Student: How does an antibody grip a surface made largely of strands, where acidic and basic side chains lie among small greasy patches? The target is a fluoroacetyl-CoA-specific thioesterase-like domain-containing protein from Vagococcus.

Its sequence, possibly a single domain, is: MYEKEFLVMDTMTAKVMGSGDLPVLATPSLIAAVEETCRDFMKQRLSQEQTSVGVSISCQHLHPTGIGQSFVVKIIEKKFEKRKSEYIFEVADKRTKIAEGTHIRVIVNRQRFMKNLEN

The starting antibody Fv is: VH: EVQLVESGGGVVQPGRSLRLSCAASGFTFSLRIMHWVRQAPGKGPEWVAVISHDNNDKHSADSVKGRFTISRDNSFNTLYLQMNSLGPEDTAVYYCARRSFSFSGGRVRNFLDFWGQGTLVTVSS VL: QSVLTQPPSVSGAPGQRVTISCTGSSSNIGAGESVHWYQQLPGRAPKLLIFDNNYRPSGVPDRFSGSKSGTSASLAITGLQTEDEAYYYCQSFDVSSSGGVFGGGTKVTVL

Predicted starting complex, target first:
């Protein structure tokens, strides 16, 4: 089981990011925290020439979390198939579960991936 | 074994600055939220500052706002507290502390699960 | 001044039960915030004793227990032993503090 805790800063709010009007944790910031957690988990399993890139994410953001509070991303399930990894995640703050969903990442070679952008 | 070792304390005159360090080992430092907590002689602990995984996500208590800055260097597993404009009210033992959490029942609870031995800061003429 | 109020001292004979109160307000304990307890032996750093009101970390004897009701919390020590002589601090959370708020501490004396 892999988990990571995050603090909600004013720069992570919908108001500051422009994704909403209220000073609460923005869904994009929560999604970024989920991706970071999955990437950190994968990093332990990858060689220096490899990394993972996000392909898709599905997230239901159920409840708001305020500035100065924290939340934890928990990876509940992991499935690996070839170069693809799938994650089921749950996010909670001190009061309740605030989000849940799924995420898919693909393992790539760093140099080859960046080279293909040039073509 | 988890270790947190504070250093940099000493006797200073009012208005001066000090920088405290905390060397961490025995756990993955870059994944943990860290705190500075101080304890004045004969008093209970007082939270001073918190920092997340990098130097952009941090917050300080109102009593030290604008004067103290928490920071970290994850490549050297070290936590810092820069203390400026020190006054007699800042005299205390300063602890670095590791934040932990429990995730059950769809809720997260956080607390300080490990504290260093502390370093004494005395602000005196 | 501490945000949470604790008695400055309590005492008991070996084998007895002592309790330590921790009184907060509607902005912390009364808002449903969890209470944690720390033990500080003389000359030592605080050590986590109870978290989330009544949970014991591994290695903490079951003679230590916590409870919470309304705006207050309590730490109970049953079967008091001489090594329990220490300062005990409660901690909770308040919207005014990202790192929590603490009690002023209670000295437990074993007679």
């Amino acid at each position: 089981m892999y988990e990571k805790e995050f603090l909600v800063m004013d720069t992570m709010t919908a108001k500051v990011m422009g994704s909403g009007d209220l000073p609460v944790l923005a869904t994009p910031s929560l999604i970024a925290a989920v991706e970071e957690t999955c990437r950190d988990f994968m990093k332990q399993r990858l060689s220096q020439e490899q990394t993972s890139v996000g392909v898709s994410i599905s997230c239901q953001h159920l409840h708001p979390t305020g500035i100065g509070q924290s939340f934890v991303v928990k990876i509940i399930e992991k499935k690996f198939e070839k170069r693809k990894s799938e994650y089921i995640f749950e996010v909670a703050d001190k009061r309740t579960k605030i989000a849940e969903g799924t995420h898919i990442r693909v393992i790539v070679n760093r140099q080859r991936f960046m080279k293909n952008l040039e073509n | 074994e988890v270790q947190l070792v504070e250093s940099g304390g000493g006797v200073v005159q009012p208005g001066r600055s000090l920088r405290l360090s905390c060397a961490a080992s025995g756990f993955t430092f870059s994944l943990r939220i860290m705190h500075w907590v101080r304890q004045a002689p004969g008093k209970g602990p007082e939270w001073v500052a918190v920092i997340s995984h990098d130097n952009n996500d941090k917050h300080s208590a109102d009593s030290v706002k604008g004067r103290f800055t928490i920071s970290r260097d994850n490549s050297f597993n070290t936590l810092y507290l820069q203390m400026n404009s020190l006054g007699p009210e800042d005299t205390a033992v300063y602890y670095c502390a590791r934040r932990s959490f429990s995730f059950s029942g769809g809720r997260v609870r956080n607390f300080l699960d490990f504290w260093g031995q502390g370093t004494l800061v005395t602000v005196s003429s | 001044q501490s945000v949470l109020t604790q008695p400055p001292s309590v005492s008991g004979a070996p084998g007895q039960r002592v309790t330590i109160s921790c009184t907060g307000s509607s902005s912390n304990i009364g808002a449903g915030e969890s209470v944690h307890w720390y033990q500080q032996l003389p000359g030592r750093a605080p050590k986590l004793l109870i978290f989330d009101n009544n949970y014991r970390p591994s290695g903490v004897p079951d003679r230590f227990s916590g409870s919470k009701s309304g705006t207050s919390a309590s730490l109970a020590i049953t079967g008091l032993q001489t090594e329990d002589e220490a300062y005990y601090y409660c901690q909770s959370f308040d919207v005014s503090s990202s790192g929590g708020v603490f009690g002023g501490g209670t000295k437990v004396t074993v007679l």

Tutor: It has to cover nonpolar surface while finding partners for the polar groups it buries. Every structure and outcome here is computed, not measured. HC and LC mark the antibody's heavy and light chains, each numbered sequentially.

Student: What does LC S34Y do in the first round?

Tutor: It is predicted to be strongly deleterious. LC Ser34, in CDR-L1, has no lasting target contact, and with tyrosine the antibody has no reliable placement. The ring may crowd its neighbours, but the contacts don't establish that.

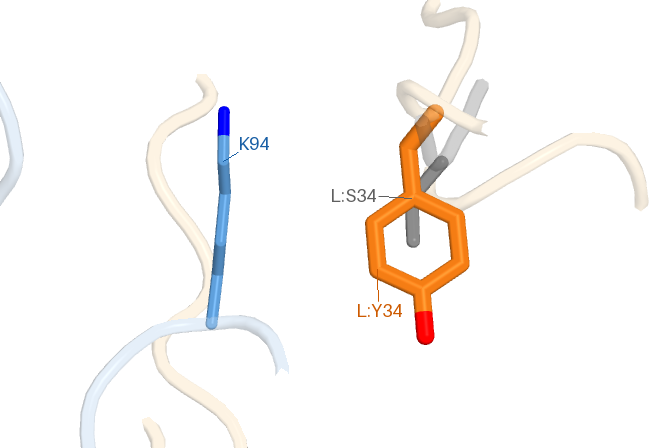
LC S34Y near target Lys94, with the old side chain gray, the new one orange and target residues blue. Here and below, any dashes link polar atoms that lie close in one sampled model; the text counts only contacts that most of the models share.

Student: And HC F101A?

Tutor: That is predicted to destabilize the complex severely. HC Phe101, in CDR-H3, rests against target Glu3, Glu5 and Val72. The alanine variant cannot be positioned with confidence, plausibly because a methyl group leaves that strand surface uncovered.

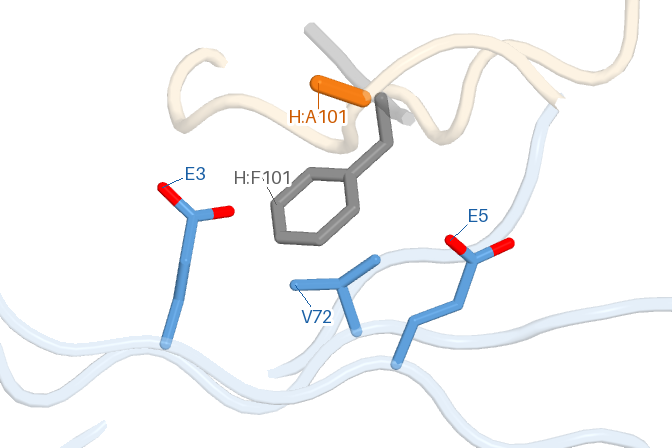
HC F101A beside target Glu3, Glu5 and Val72.

Student: What about HC R107Q, in the same loop?

Tutor: It is predicted to be deleterious, so the starting design remains the current lead. HC Arg107 hydrogen-bonds to the backbone of target Lys94 and lies against Arg95. Glutamine touches both and bonds to the Arg95 backbone instead. HC Arg109 takes over the Lys94 backbone bond, and HC Asn110 gains a bond to target Glu5, so the contacts don't readily explain the loss.

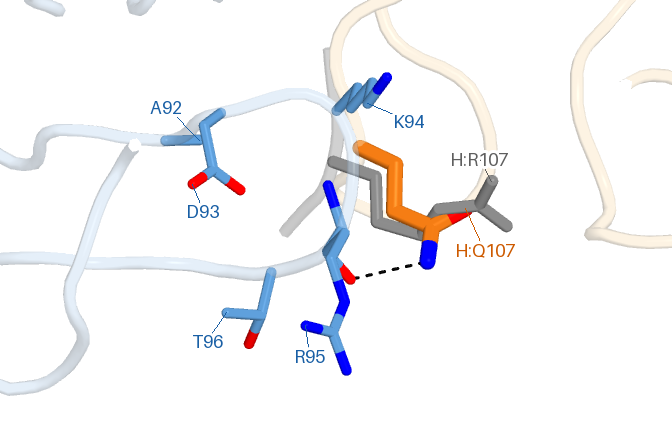
HC R107Q with the target stretch from Ala92 to Thr96.

Student: How does HC G106S fare next door?

Tutor: This change is predicted to be beneficial and enters the current lead. HC Gly106 pairs backbone to backbone with target Lys97, whereas serine only grazes target Ala92, Asp93, Thr96 and Lys97. Meanwhile HC Arg109 gains a bond to the target's Lys94 backbone, and HC Phe103 loses touch with Ala92. The contacts offer no clear reason, though serine may restrain a flexible loop.

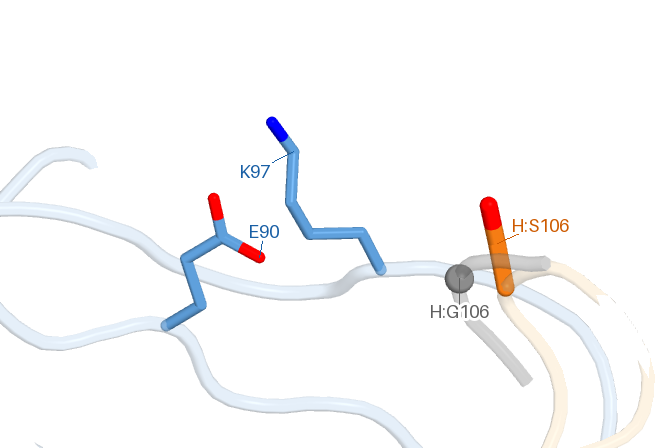
HC G106S near target Glu90 and Lys97.

Student: What happens with HC F101I?

Tutor: It is predicted to be strongly deleterious. Phenylalanine covers target Glu3, Glu5 and Val72, while isoleucine yields no dependable arrangement of the complex. Together with alanine, this suggests that the patch needs a broad, flat ring and that greasiness alone is insufficient.

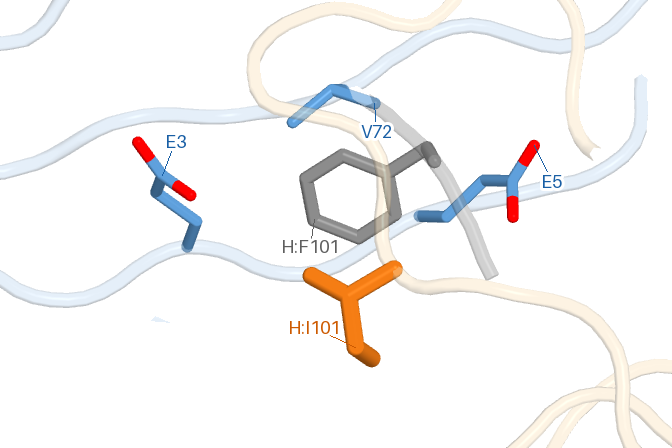
HC F101I, overlaid on the earlier design's pose, with target Glu3, Glu5 and Val72.

Student: And HC H53K, in CDR-H2?

Tutor: Lysine is predicted to destabilize the complex. HC His53 lies against target Lys4 and Phe6 and hydrogen-bonds to the Glu5 backbone. Lysine trades these for packing and a salt bridge with Glu36, on a target helix. That charge pair apparently cannot replace a close fit along the strand.

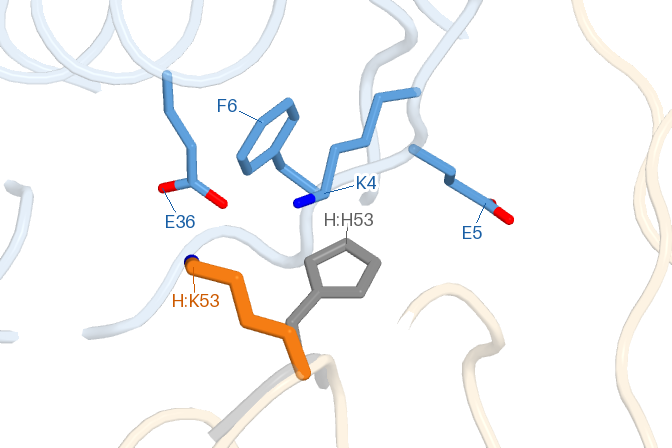
HC H53K among target Lys4, Glu5, Phe6 and Glu36.

Student: What does the round with HC R107G show?

Tutor: The change is predicted to be severely deleterious. In the current lead, HC Arg107 leans on target Lys94 and Arg95; with glycine, the antibody's position becomes uncertain. Lost packing and a looser loop could both contribute. Since glutamine also falls short, arginine's length or charge may matter.

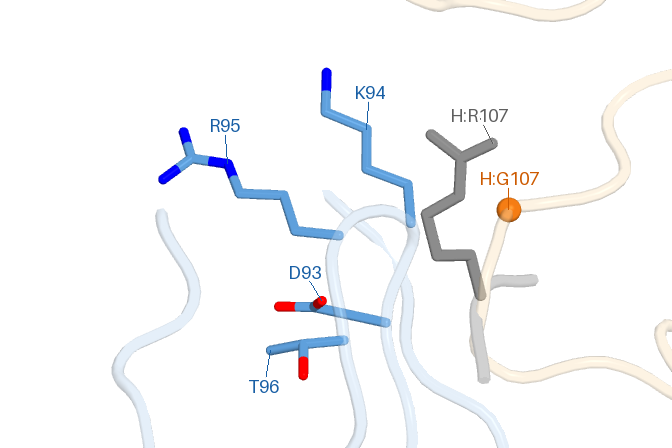
HC R107G, overlaid on the earlier design's pose, with target Asp93, Lys94, Arg95 and Thr96.

Student: What about HC R99Q, at the base of CDR-H3?

Tutor: It is predicted to stabilize the complex and is carried forward with HC G106S. HC Arg99 forms a salt bridge with target Glu5 and a hydrogen bond with Ser70; glutamine hydrogen-bonds to both. Elsewhere, HC Arg107 reclaims the target's Lys94 backbone from HC Arg109 and reaches Thr96, while LC Glu33 gains a salt bridge with target Arg95. A shorter, neutral side chain may cost less to bury and let nearby loops settle.

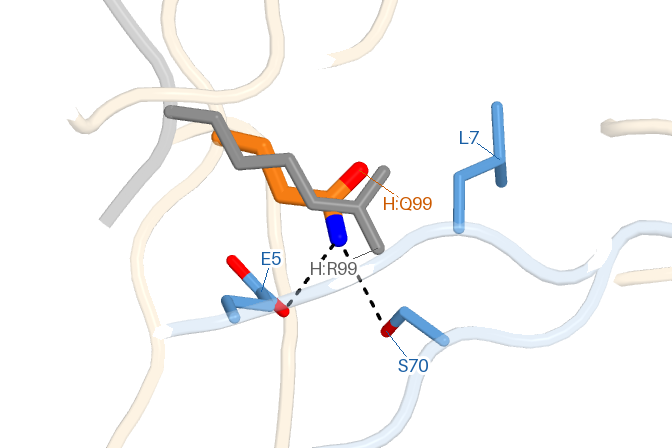
HC R99Q beside target Glu5, Leu7 and Ser70.

Student: And HC F103W?

Tutor: Tryptophan is predicted to be beneficial, and it joins the current lead. HC Phe103, in CDR-H3, contacts target Glu3, Val72 and Lys74. Tryptophan keeps these, reaches Ala92 and hydrogen-bonds to Glu3. Its larger ring carries an NH donor, which probably suits a nonpolar patch bordered by an acid.

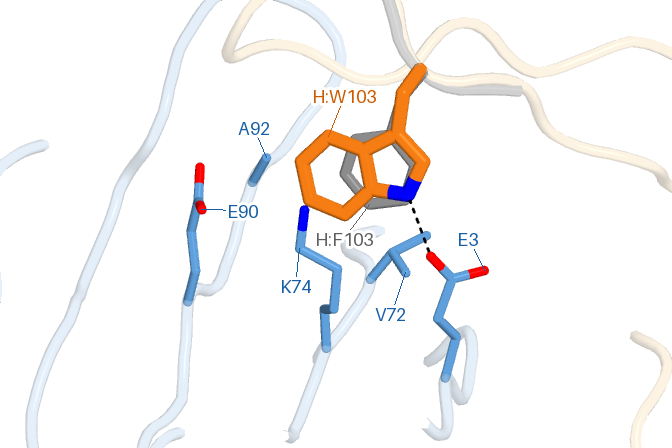
HC F103W with target Glu3, Val72, Lys74, Glu90 and Ala92.

Student: How does HC D57N turn out?

Tutor: It is predicted to be neutral and is not kept. Either residue at this CDR-H2 position rests on target Met9, so the charge seems unimportant. HC His53 gains a hydrogen bond to target Glu36, without evident benefit.

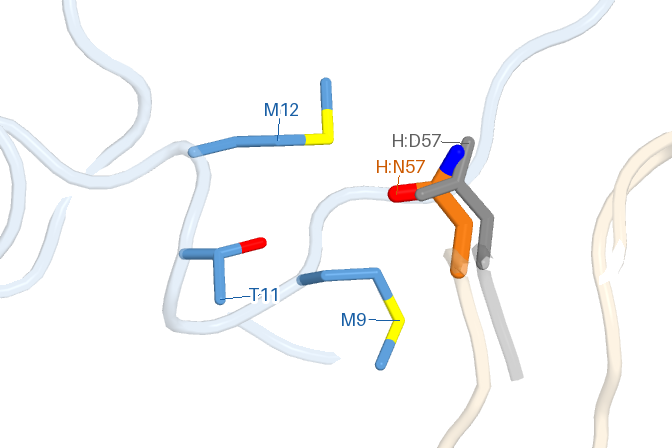
HC D57N near target Met9, Thr11 and Met12.

Student: What does LC A31Q do?

Tutor: This one is predicted to be deleterious. The backbone of LC Ala31, in CDR-L1, hydrogen-bonds to target Arg95, whereas glutamine makes no persistent contact. A small side chain may help the backbone sit within reach.

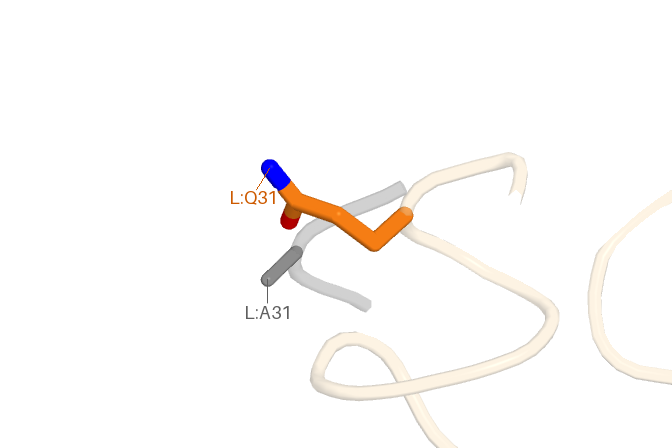
LC A31Q, with no target residue close enough to draw.

Student: And HC F111Y?

Tutor: The added hydroxyl is predicted to be neutral, so phenylalanine stays. Neither ring at this CDR-H3 position consistently touches the target.

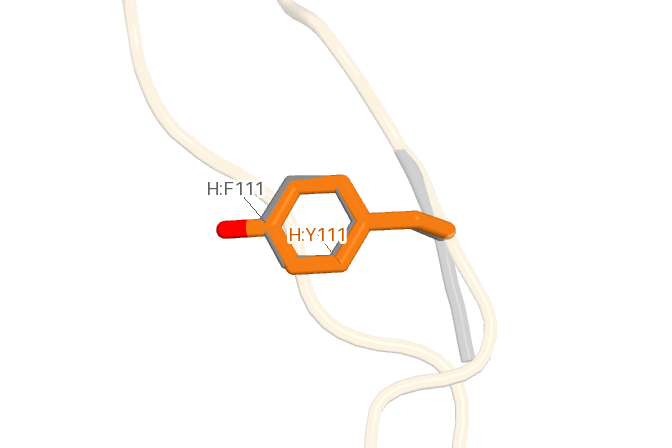
HC F111Y, with no target residue near enough to show.

Student: What comes of HC S106D?

Tutor: It is predicted to be neutral as well, and serine is retained. In the current lead, HC Ser106 makes the backbone hydrogen bond with target Lys97 once seen with glycine. Aspartate keeps it but adds no salt bridge, despite the nearby lysine.

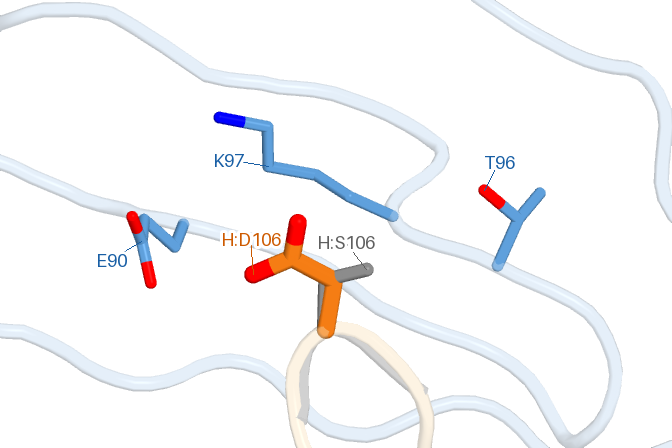
HC S106D near target Glu90, Thr96 and Lys97.

Student: What about LC E33I?

Tutor: It is predicted to destabilize the complex greatly. LC Glu33, in CDR-L1, hydrogen-bonds to target Gln69 and forms salt bridges with Lys94 and Arg95. Isoleucine merely rests against Lys94, and HC Arg107 loses its bond to that residue's backbone. This basic target loop appears to need an acidic partner.

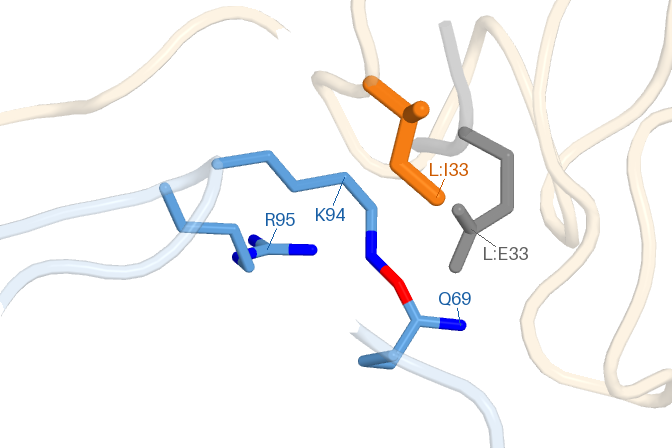
LC E33I beside target Gln69, Lys94 and Arg95.

Student: Which design is best overall?

Tutor: The one combining HC G106S, HC R99Q and HC F103W. Together they are predicted to stabilize the complex greatly relative to the start, and the interface is modelled with confidence.

Its sequence is: VH: EVQLVESGGGVVQPGRSLRLSCAASGFTFSLRIMHWVRQAPGKGPEWVAVISHDNNDKHSADSVKGRFTISRDNSFNTLYLQMNSLGPEDTAVYYCARQSFSWSGSRVRNFLDFWGQGTLVTVSS VL: QSVLTQPPSVSGAPGQRVTISCTGSSSNIGAGESVHWYQQLPGRAPKLLIFDNNYRPSGVPDRFSGSKSGTSASLAITGLQTEDEAYYYCQSFDVSSSGGVFGGGTKVTVL

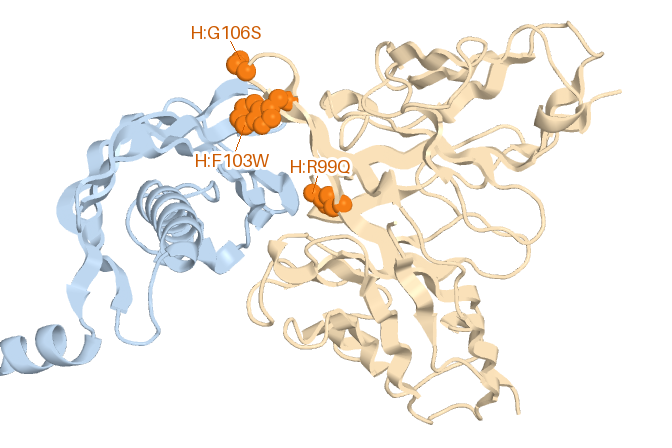
The whole final complex, with the target pale blue, the antibody pale orange and side chains that differ from the start as orange spheres.

Student: So what does this target want from a binder?

Tutor: The predictions favor aromatic rings around target Val72: phenylalanine at HC 101 and tryptophan at HC 103, which also bonds to target Glu3. They favor a neutral amide at HC 99 for target Glu5 and Ser70, and histidine at HC 53 along the strand. For the target's Lys94 and Arg95 loop, they favor an acid at LC 33, arginine at HC 107 and a small residue at LC 31. Serine or aspartate serves at HC 106, whose backbone meets target Lys97. HC Ile33 and HC Val50 cover target Leu7, and HC Val108 covers target Val72 and Ala92, though no round tests them.

They disfavor losing the ring at HC 101, shortening HC 107, putting lysine at HC 53, making LC 33 nonpolar, or adding bulk at LC 31 or LC 34. A salt bridge alone is no guarantee of a predicted gain, so judge each charge by how the whole side chain fits.